The target was demethylrebeccamycin-D-glucose O-methyltransferase from Planctomycetota.

Target sequence: MLSRVLEPEVMDDASEALAYDEMDHAGINELFVNDFLSAGVAGQFVLDIGTGTARIPVLLCERDPHCCVMAIDAAVSMLEIARLNVAVGLMEHRIQLSQGDSKQLSFHPHFFDAVLSNSVLHHIPKPEAALVEAVRVLKPGGRIFMRDLVRPDSEAKVEALVLEHAAQEPEGNQQLLRQSLFAALTLAEIRELVAPLGFPESTVQMTSDRHWTWDARKPAE

Starting minibinder sequence: MELSDEEKRRNRKFFKKAAEVIAKDATDEEFEKFIYGFDEDDEPLTDEELEEIRQKAKKLLEKLKKK

The two are predicted to dock like this:
């Protein structure tokens, strides 16, 4: 069983943000958006937590003609690139960017129809507060859809995943995936975090060889 | 898909509501830098204005890549 090894929570380097945005995430982002939309419509008002360079919000708005997205990230350098991606996508009427801390959101309770997050929780040392905030700002009956990497149970499994999924990447990008796998929660750990919030552990499932997904509806009041 | 003017105004009202909560302690610079496209009193951006902004954004991305 691997111990968790934390990463920095915030990317705050403009060159790293541009390099991140230039990486080919299209397949991963398409899977996220398609899986979200296949299980039901999010409603009108969506929050994307840890939006990075806003590729998922742009893609979501391309695929769902009615939603609008509030997209937040702690990293100014990521949001500077996100602003350009929103403009390139012609999404100024559909997407609003803001700096924000997922562990302490500014929004009132019951603000959004859906809360999304992809590849964010592994950056957070104590992710409990972020999950509490995501549930707080979500309307009753609203949808949570979160995905992140799973921490493997051995270093050999970490290396096997890096070889399978990042072999064609520069060594620096391979190291980023390795670090993210060590920083990730296990399936059991994320299930233990959602249960006290009133969600069945079964709403968190493996959705690839290396990802868990939390897909749930907030109980009606 | 193109939004109607009514849909654009509805989205701006929502974003204004969100921005007022966020901007409670933000400086004017922080507010304008990251809560952009928000001005409840302005007319919605036209398709021509959006395309102009898009072309400027494309050129900025190209410039950043050369560094």
């Amino acid at each position: 069983m691997l111990s968790r090894v934390l990463e920095p929570e915030v990317m705050d380097d403009a060159s790293e943000a541009l390099a991140y945005d230039e990486m080919d995430h299209a397949g991963i982002n398409e899977l996220f958006v398609n899986d979200f939309l296949s299980a039901g419509v999010a409603g009108q008002f969506v929050l994307d937590i840890g939006t990075g360079t806003a590729r998922i919000p742009v893609l979501l708005c391309e695929r769902d003609p009615h939603c609008c997205v509030m997209a937040i990230d702690a990293a100014v350098s990521m949001l500077e690139i996100a602003r350009l991606n929103v403009a390139v996508g012609l999404m100024e009427h559909r997407i609003q960017l803001s700096q924000g801390d997922s562990k302490q959101l500014s929004f009132h309770p019951h603000f959004f129809d859906a809360v999304l997050s992809n590849s964010v929780l592994h950056h957070i040392p104590k992710p409990e507060a972020a999950l509490v905030e995501a549930v707080r700002v979500l309307k009753p009956g609203g949808r949570i859809f979160m995905r992140d990497l799973v921490r493997p149970d051995s270093e050999a499994k970490v290396e096997a995943l890096v070889l399978e999924h990042a072999a064609q990447e520069p060594e620096g990008n391979q190291q980023l995936l390795r670090q993210s796998l060590f920083a990730a929660l296990t399936l059991a750990e994320i299930r233990e975090l959602v249960a006290p919030l009133g969600f069945p552990e079964s709403t968190v499932q493996m959705t690839s060889d290396r990802h868990w997904t939390w897909d749930a509806r907030k109980p009606a009041e | 898909m193109e939004l109607s003017d009514e849909e654009k105004r509805r989205n701006r009202k929502f974003f204004k509501k969100a921005a007022e909560v966020i901007a409670k302690d933000a400086t004017d610079e922080e507010f304008e830098k990251f809560i952009y496209g928000f001005d409840e009193d302005d007319e919605p951006l036209t398709d021509e204005e959006l395309e102009e902004i898009r072309q400027k954004a494309k050129k900025l991305l190209e410039k950043l890549k050369k560094k």

Nothing here was measured experimentally; all structures and binding effects are computational predictions.

The first mutant carried A19L in the binder's first helix, where Ala19 had no lasting contact with the target. It came out far ahead in the prediction and became the reference, the design to build on and compare against. Leu19 reached the target's Met70 and Gln96, so the longer nonpolar side chain probably filled space that alanine had left empty.

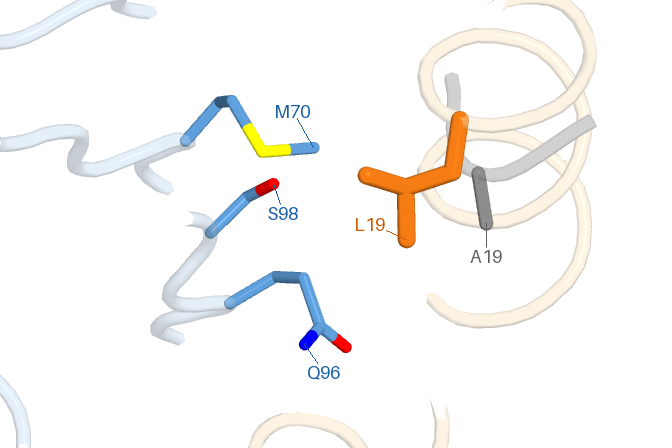
A19L beside target Met70, Gln96 and Ser98, with the old side chain gray, the new one orange and target residues blue. These views use one predicted model apiece and draw its polar contacts as dashes; only those that persist from model to model count as bonds in the text.

The next mutant combined K8R and F15L in the same helix. Lys8 had rested on target His93, and Phe15 against target Cys68, Val69, Met70, Arg94, Ile95 and Gln96. The predicted effect was strongly negative, and the reference stayed. The binder could not be placed reliably, leaving no new contacts to read. Losing the broad aromatic ring was a plausible cause, although neither substitution was tried alone.

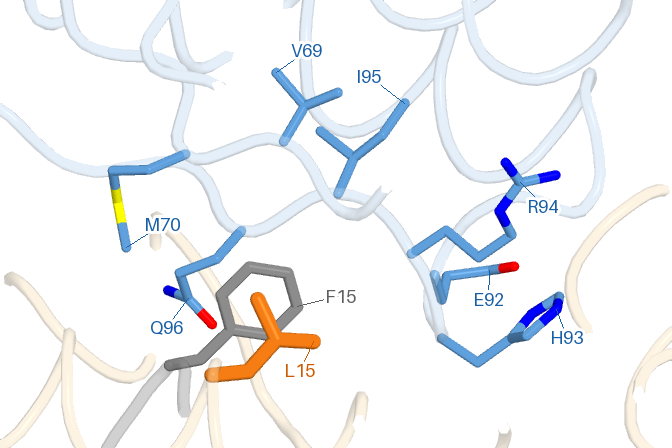
F15L with target Val69, Met70 and the stretch from Glu92 to Gln96.

V21P and Y36P came together. Val21, in the first helix, had touched target Ser106, while the loop residue Tyr36 had met target Arg83, Glu92 and Leu97. The pair was expected to help, and this mutant became the reference. Pro21 only grazed target Ser106 and His108. Pro36 lay against target Leu97 and made a backbone hydrogen bond to Gln96, while binder Phe34 traded its bond to that glutamine for a backbone-to-backbone bond with target Gln99. Proline's restricted backbone may have shaped the loop to suit this target strand.

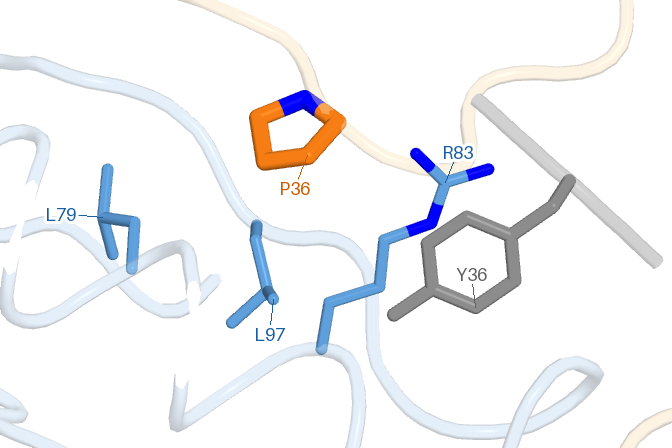
Y36P near target Leu79, Arg83 and Leu97, with the old binder laid onto the new pose.

F34Y added a hydroxyl to a second-helix ring that touched target Val76 and Gln99. The predicted effect was neutral, and the substitution was not kept. Tyr34 preserved those contacts and the backbone bond, suggesting that the hydroxyl was tolerated but had little to add.

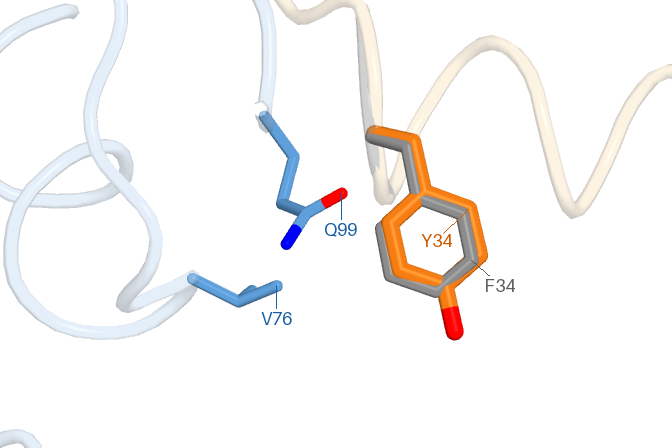
F34Y beside target Val76 and Gln99.

P36Y restored tyrosine to the loop, replacing the proline that engaged target Gln96 and Leu97. This mutant came out behind in the prediction. Tyr36 contacted target Arg83, Glu92 and Gln96, but the position's backbone bond disappeared, as did that between binder Phe34 and target Gln99. Because binder Pro21 remained, this comparison isolated a benefit of Pro36, probably in positioning the neighboring backbone.

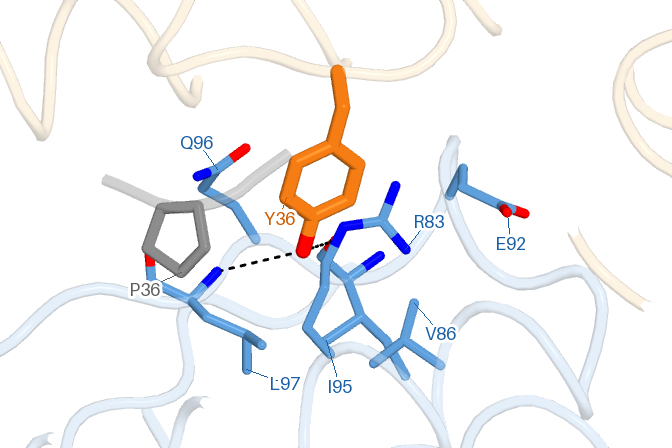
P36Y near target Arg83, Glu92, Gln96 and Leu97, with the old binder superimposed on the new pose.

In the third helix, E51D shortened an acidic side chain that only brushed target Leu90. It was expected to hurt and was dropped. Asp51 had no persistent contact. Binder Arg54 gained a salt bridge with target Glu92, but both it and binder Lys58 let go of target Val88, so the cost may have been indirect.

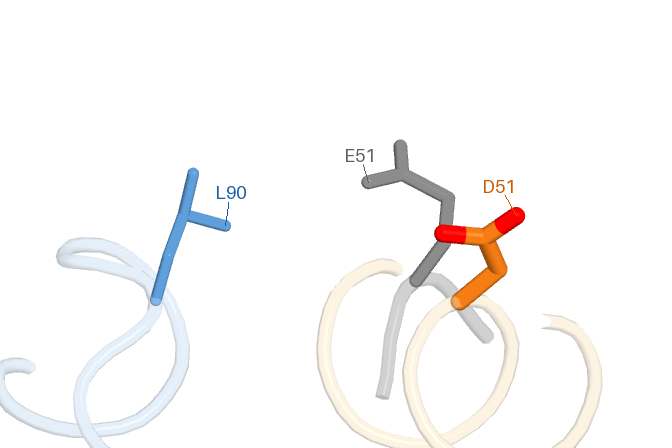
E51D beside target Leu90.

F14A and P21V both altered the first helix. Phe14 had nestled among the target's Phe45, Phe111 and Phe112, while Pro21 had skimmed its Ser106 and His108. The mutant came out far behind in the prediction. Ala14 reached only target Phe45, Val21 met target Ser106, and the binder shifted on the surface. Removing so much bulk from an aromatic patch was a likely contributor, though its effect could not be separated from that of P21V.

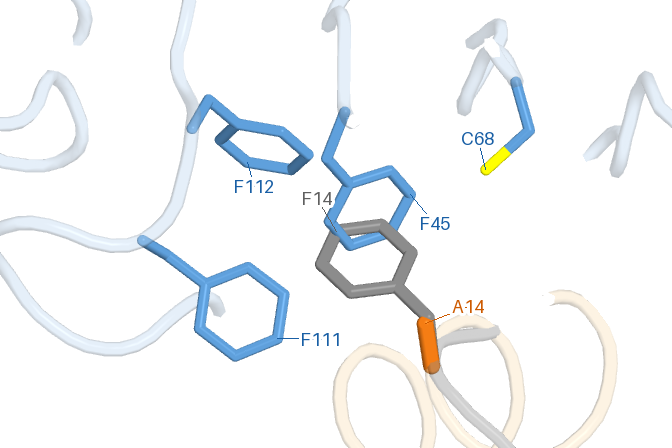
F14A with target Phe45, Cys68, Phe111 and Phe112.

N11M replaced a first-helix asparagine that touched target Cys68 and hydrogen-bonded to the backbone of target His93. The predicted effect was negative. Met11 lay against target Cys68 and Arg94, but its side chain could not donate a hydrogen bond, and the added packing apparently did not compensate. The bond between binder Phe34 and target Gln99 also went.

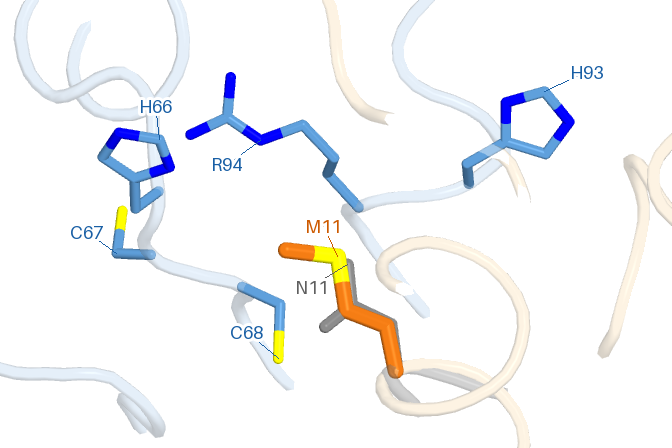
N11M with target His66, Cys67, Cys68, His93 and Arg94.

Another mutant paired K8S with G37D. Lys8 had leaned on target His93, and Gly37, in the loop, had lightly touched target Arg83 and Gln96. Together they were expected to hurt, and neither was retained. Ser8 gained a hydrogen bond to target His93, Asp37 found no steady partner, and binder Phe34 lost its hold on target Gln99. Replacing flexible glycine may have distorted the loop, but the blame could not be assigned.

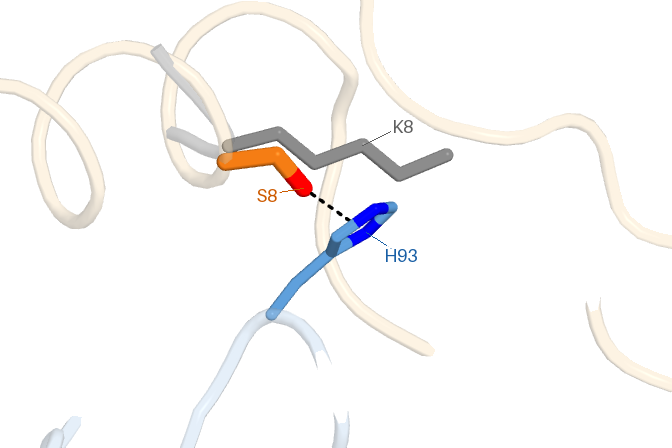
K8S beside target His93.

L45Q and K58L changed a loop leucine at the edge of target His93 and a third-helix lysine resting on target Val88. The mutant came out about level in the prediction, leaving the reference unchanged. Gln45 made a backbone hydrogen bond to the histidine, and Leu58 kept the valine contact, perhaps standing in for the nonpolar stem of lysine.

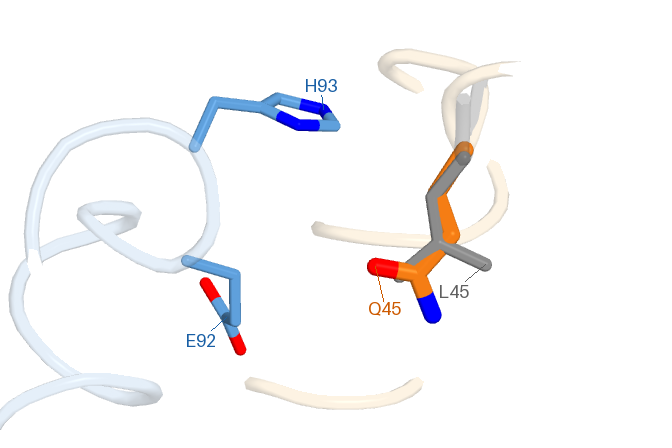
L45Q with target Glu92 and His93.

L3Y and F14H followed. Leu3, in the binder's opening loop, had touched target His93 and Arg94, and Phe14 had occupied the target's phenylalanine patch. The predicted effect was roughly neutral, so neither was adopted. Tyr3 kept only target Arg94 and His14 only target Phe45. Binder Phe15 and Ala18 now also reached that phenylalanine, possibly offsetting the losses.

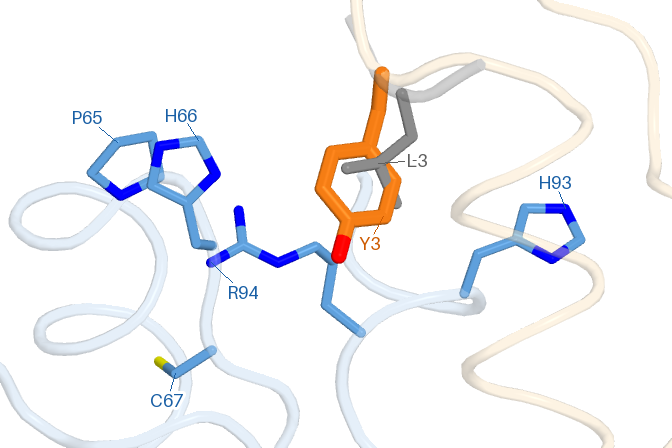
L3Y with target Pro65, His66, Cys67, His93 and Arg94.

N11Y and K17P replaced, in the first helix, the asparagine bonded to target His93 and a lysine lying against target Phe111. They were expected to hurt greatly. Tyr11 hydrogen-bonded to the backbone of target Val69, Arg94 and Gln96, yet Pro17 had no stable contact, and binder Phe15 lost target Arg94 and Ile95. Proline lacks the amide hydrogen that a helix uses, and at this position it may have disturbed the helix enough to outweigh anything tyrosine offered.

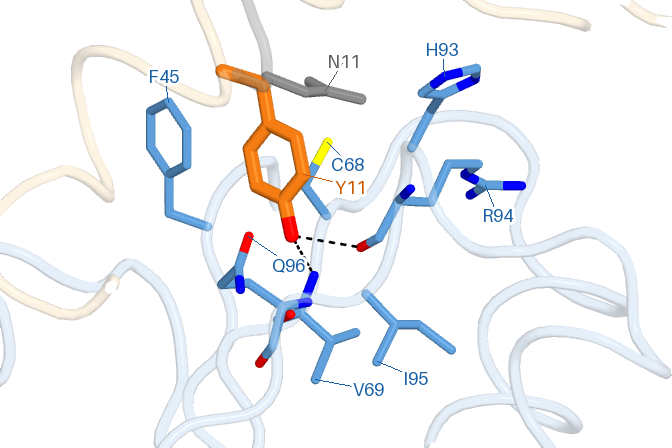
N11Y with target Phe45, Cys68, Val69 and His93 through Gln96.

F14D and I35L changed the ring in the target's phenylalanine patch and a loop isoleucine that grazed target Gln96, Leu97 and Ser98. The predicted effect was strongly negative. Asp14 retained only target Phe45, Leu35 brushed target Glu92 and Gln96, and binder Pro36 lost its backbone bond. A charge on a nonpolar surface was probably costly, although the loop substitution may have contributed.

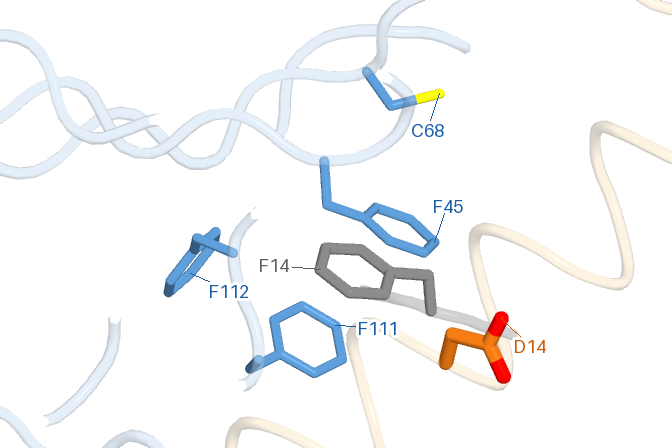
F14D with target Phe45, Cys68, Phe111 and Phe112.

F14M and I35V replaced the same binder residues, at the aromatic patch and beside the strand. This mutant came out ahead in the prediction and became the reference. Met14 touched only target Phe45, which binder Phe15 and Ala18 also reached, and Val35 kept isoleucine's light contacts. The His14 mutant had looked similar at this patch, so contacts alone did not explain the gain. Flexible, nonpolar methionine may have suited the surface while valine preserved the branching near the loop's backbone, but neither was isolated.

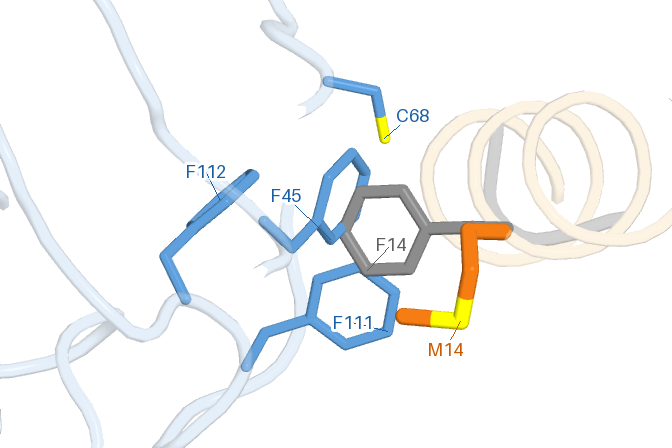
F14M with target Phe45, Cys68, Phe111 and Phe112.

K65F, near the end of the third helix, replaced a lysine that lay against target Glu22. It came out far behind in the prediction. Phe65 touched more of the target, spanning Leu18, Asp21 and Glu22, but binder Phe34 lost target Val76, and binder Pro36 its bond to target Gln96. The acidic surroundings probably suited a positive charge better than an aromatic ring.

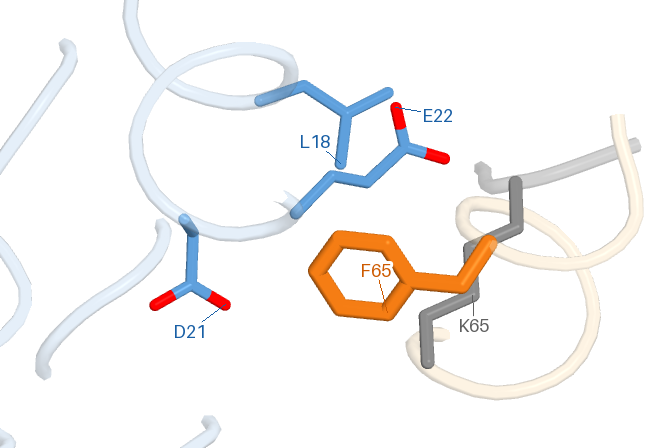
K65F with target Leu18, Asp21 and Glu22.

L61F enlarged a third-helix side chain resting on target Leu84. The substitution was expected to hurt severely and was not kept. Phe61 still met that leucine, but binder Phe34 and Pro36 lost contacts with target Val76, Gln96 and Leu97. The bulkier ring may have nudged the binder away from those sites.

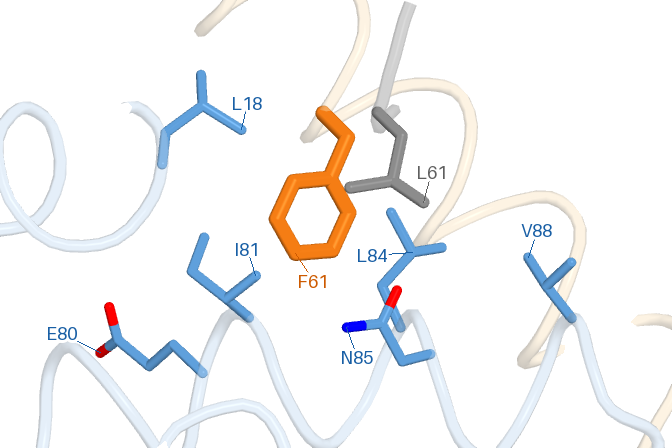
L61F with target Leu18, Glu80, Ile81, Leu84, Asn85 and Val88.

The best design overall was the reference carrying A19L, V21P, Y36P, F14M and I35V. It came out far ahead of the start in the prediction, with a confidently modelled interface.

Final sequence: MELSDEEKRRNRKMFKKALEPIAKDATDEEFEKFVPGFDEDDEPLTDEELEEIRQKAKKLLEKLKKK

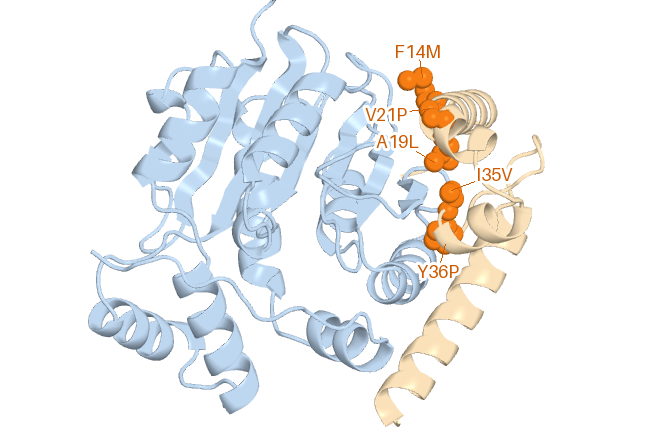
The final complex, with the target pale blue, the binder pale orange and side chains that differ from the start as orange spheres.

The predictions favored a nonpolar first-helix face over the target's Phe45, Met70 and neighboring strand residues, with aromatic Phe15, leucine rather than alanine at 19, and a sizable uncharged residue at 14. Beside these, binder Asn11 supplied a hydrogen bond to the target's backbone. They also favored binder Pro36 and an aromatic residue at 34, making backbone bonds to target Gln96 and Gln99. In the binder's third helix, they favored keeping Glu51, with Arg54 against target Val88, Leu61 against target Leu84 and Lys65 beside target Glu22.

The predictions argued against phenylalanine at binder positions 61 or 65, methionine at 11, tyrosine at 36 and aspartate at 51. Less certainly, because they appeared only in paired substitutions, they also argued against alanine or aspartate at 14, leucine at 15, proline at 17 and aspartate at 37.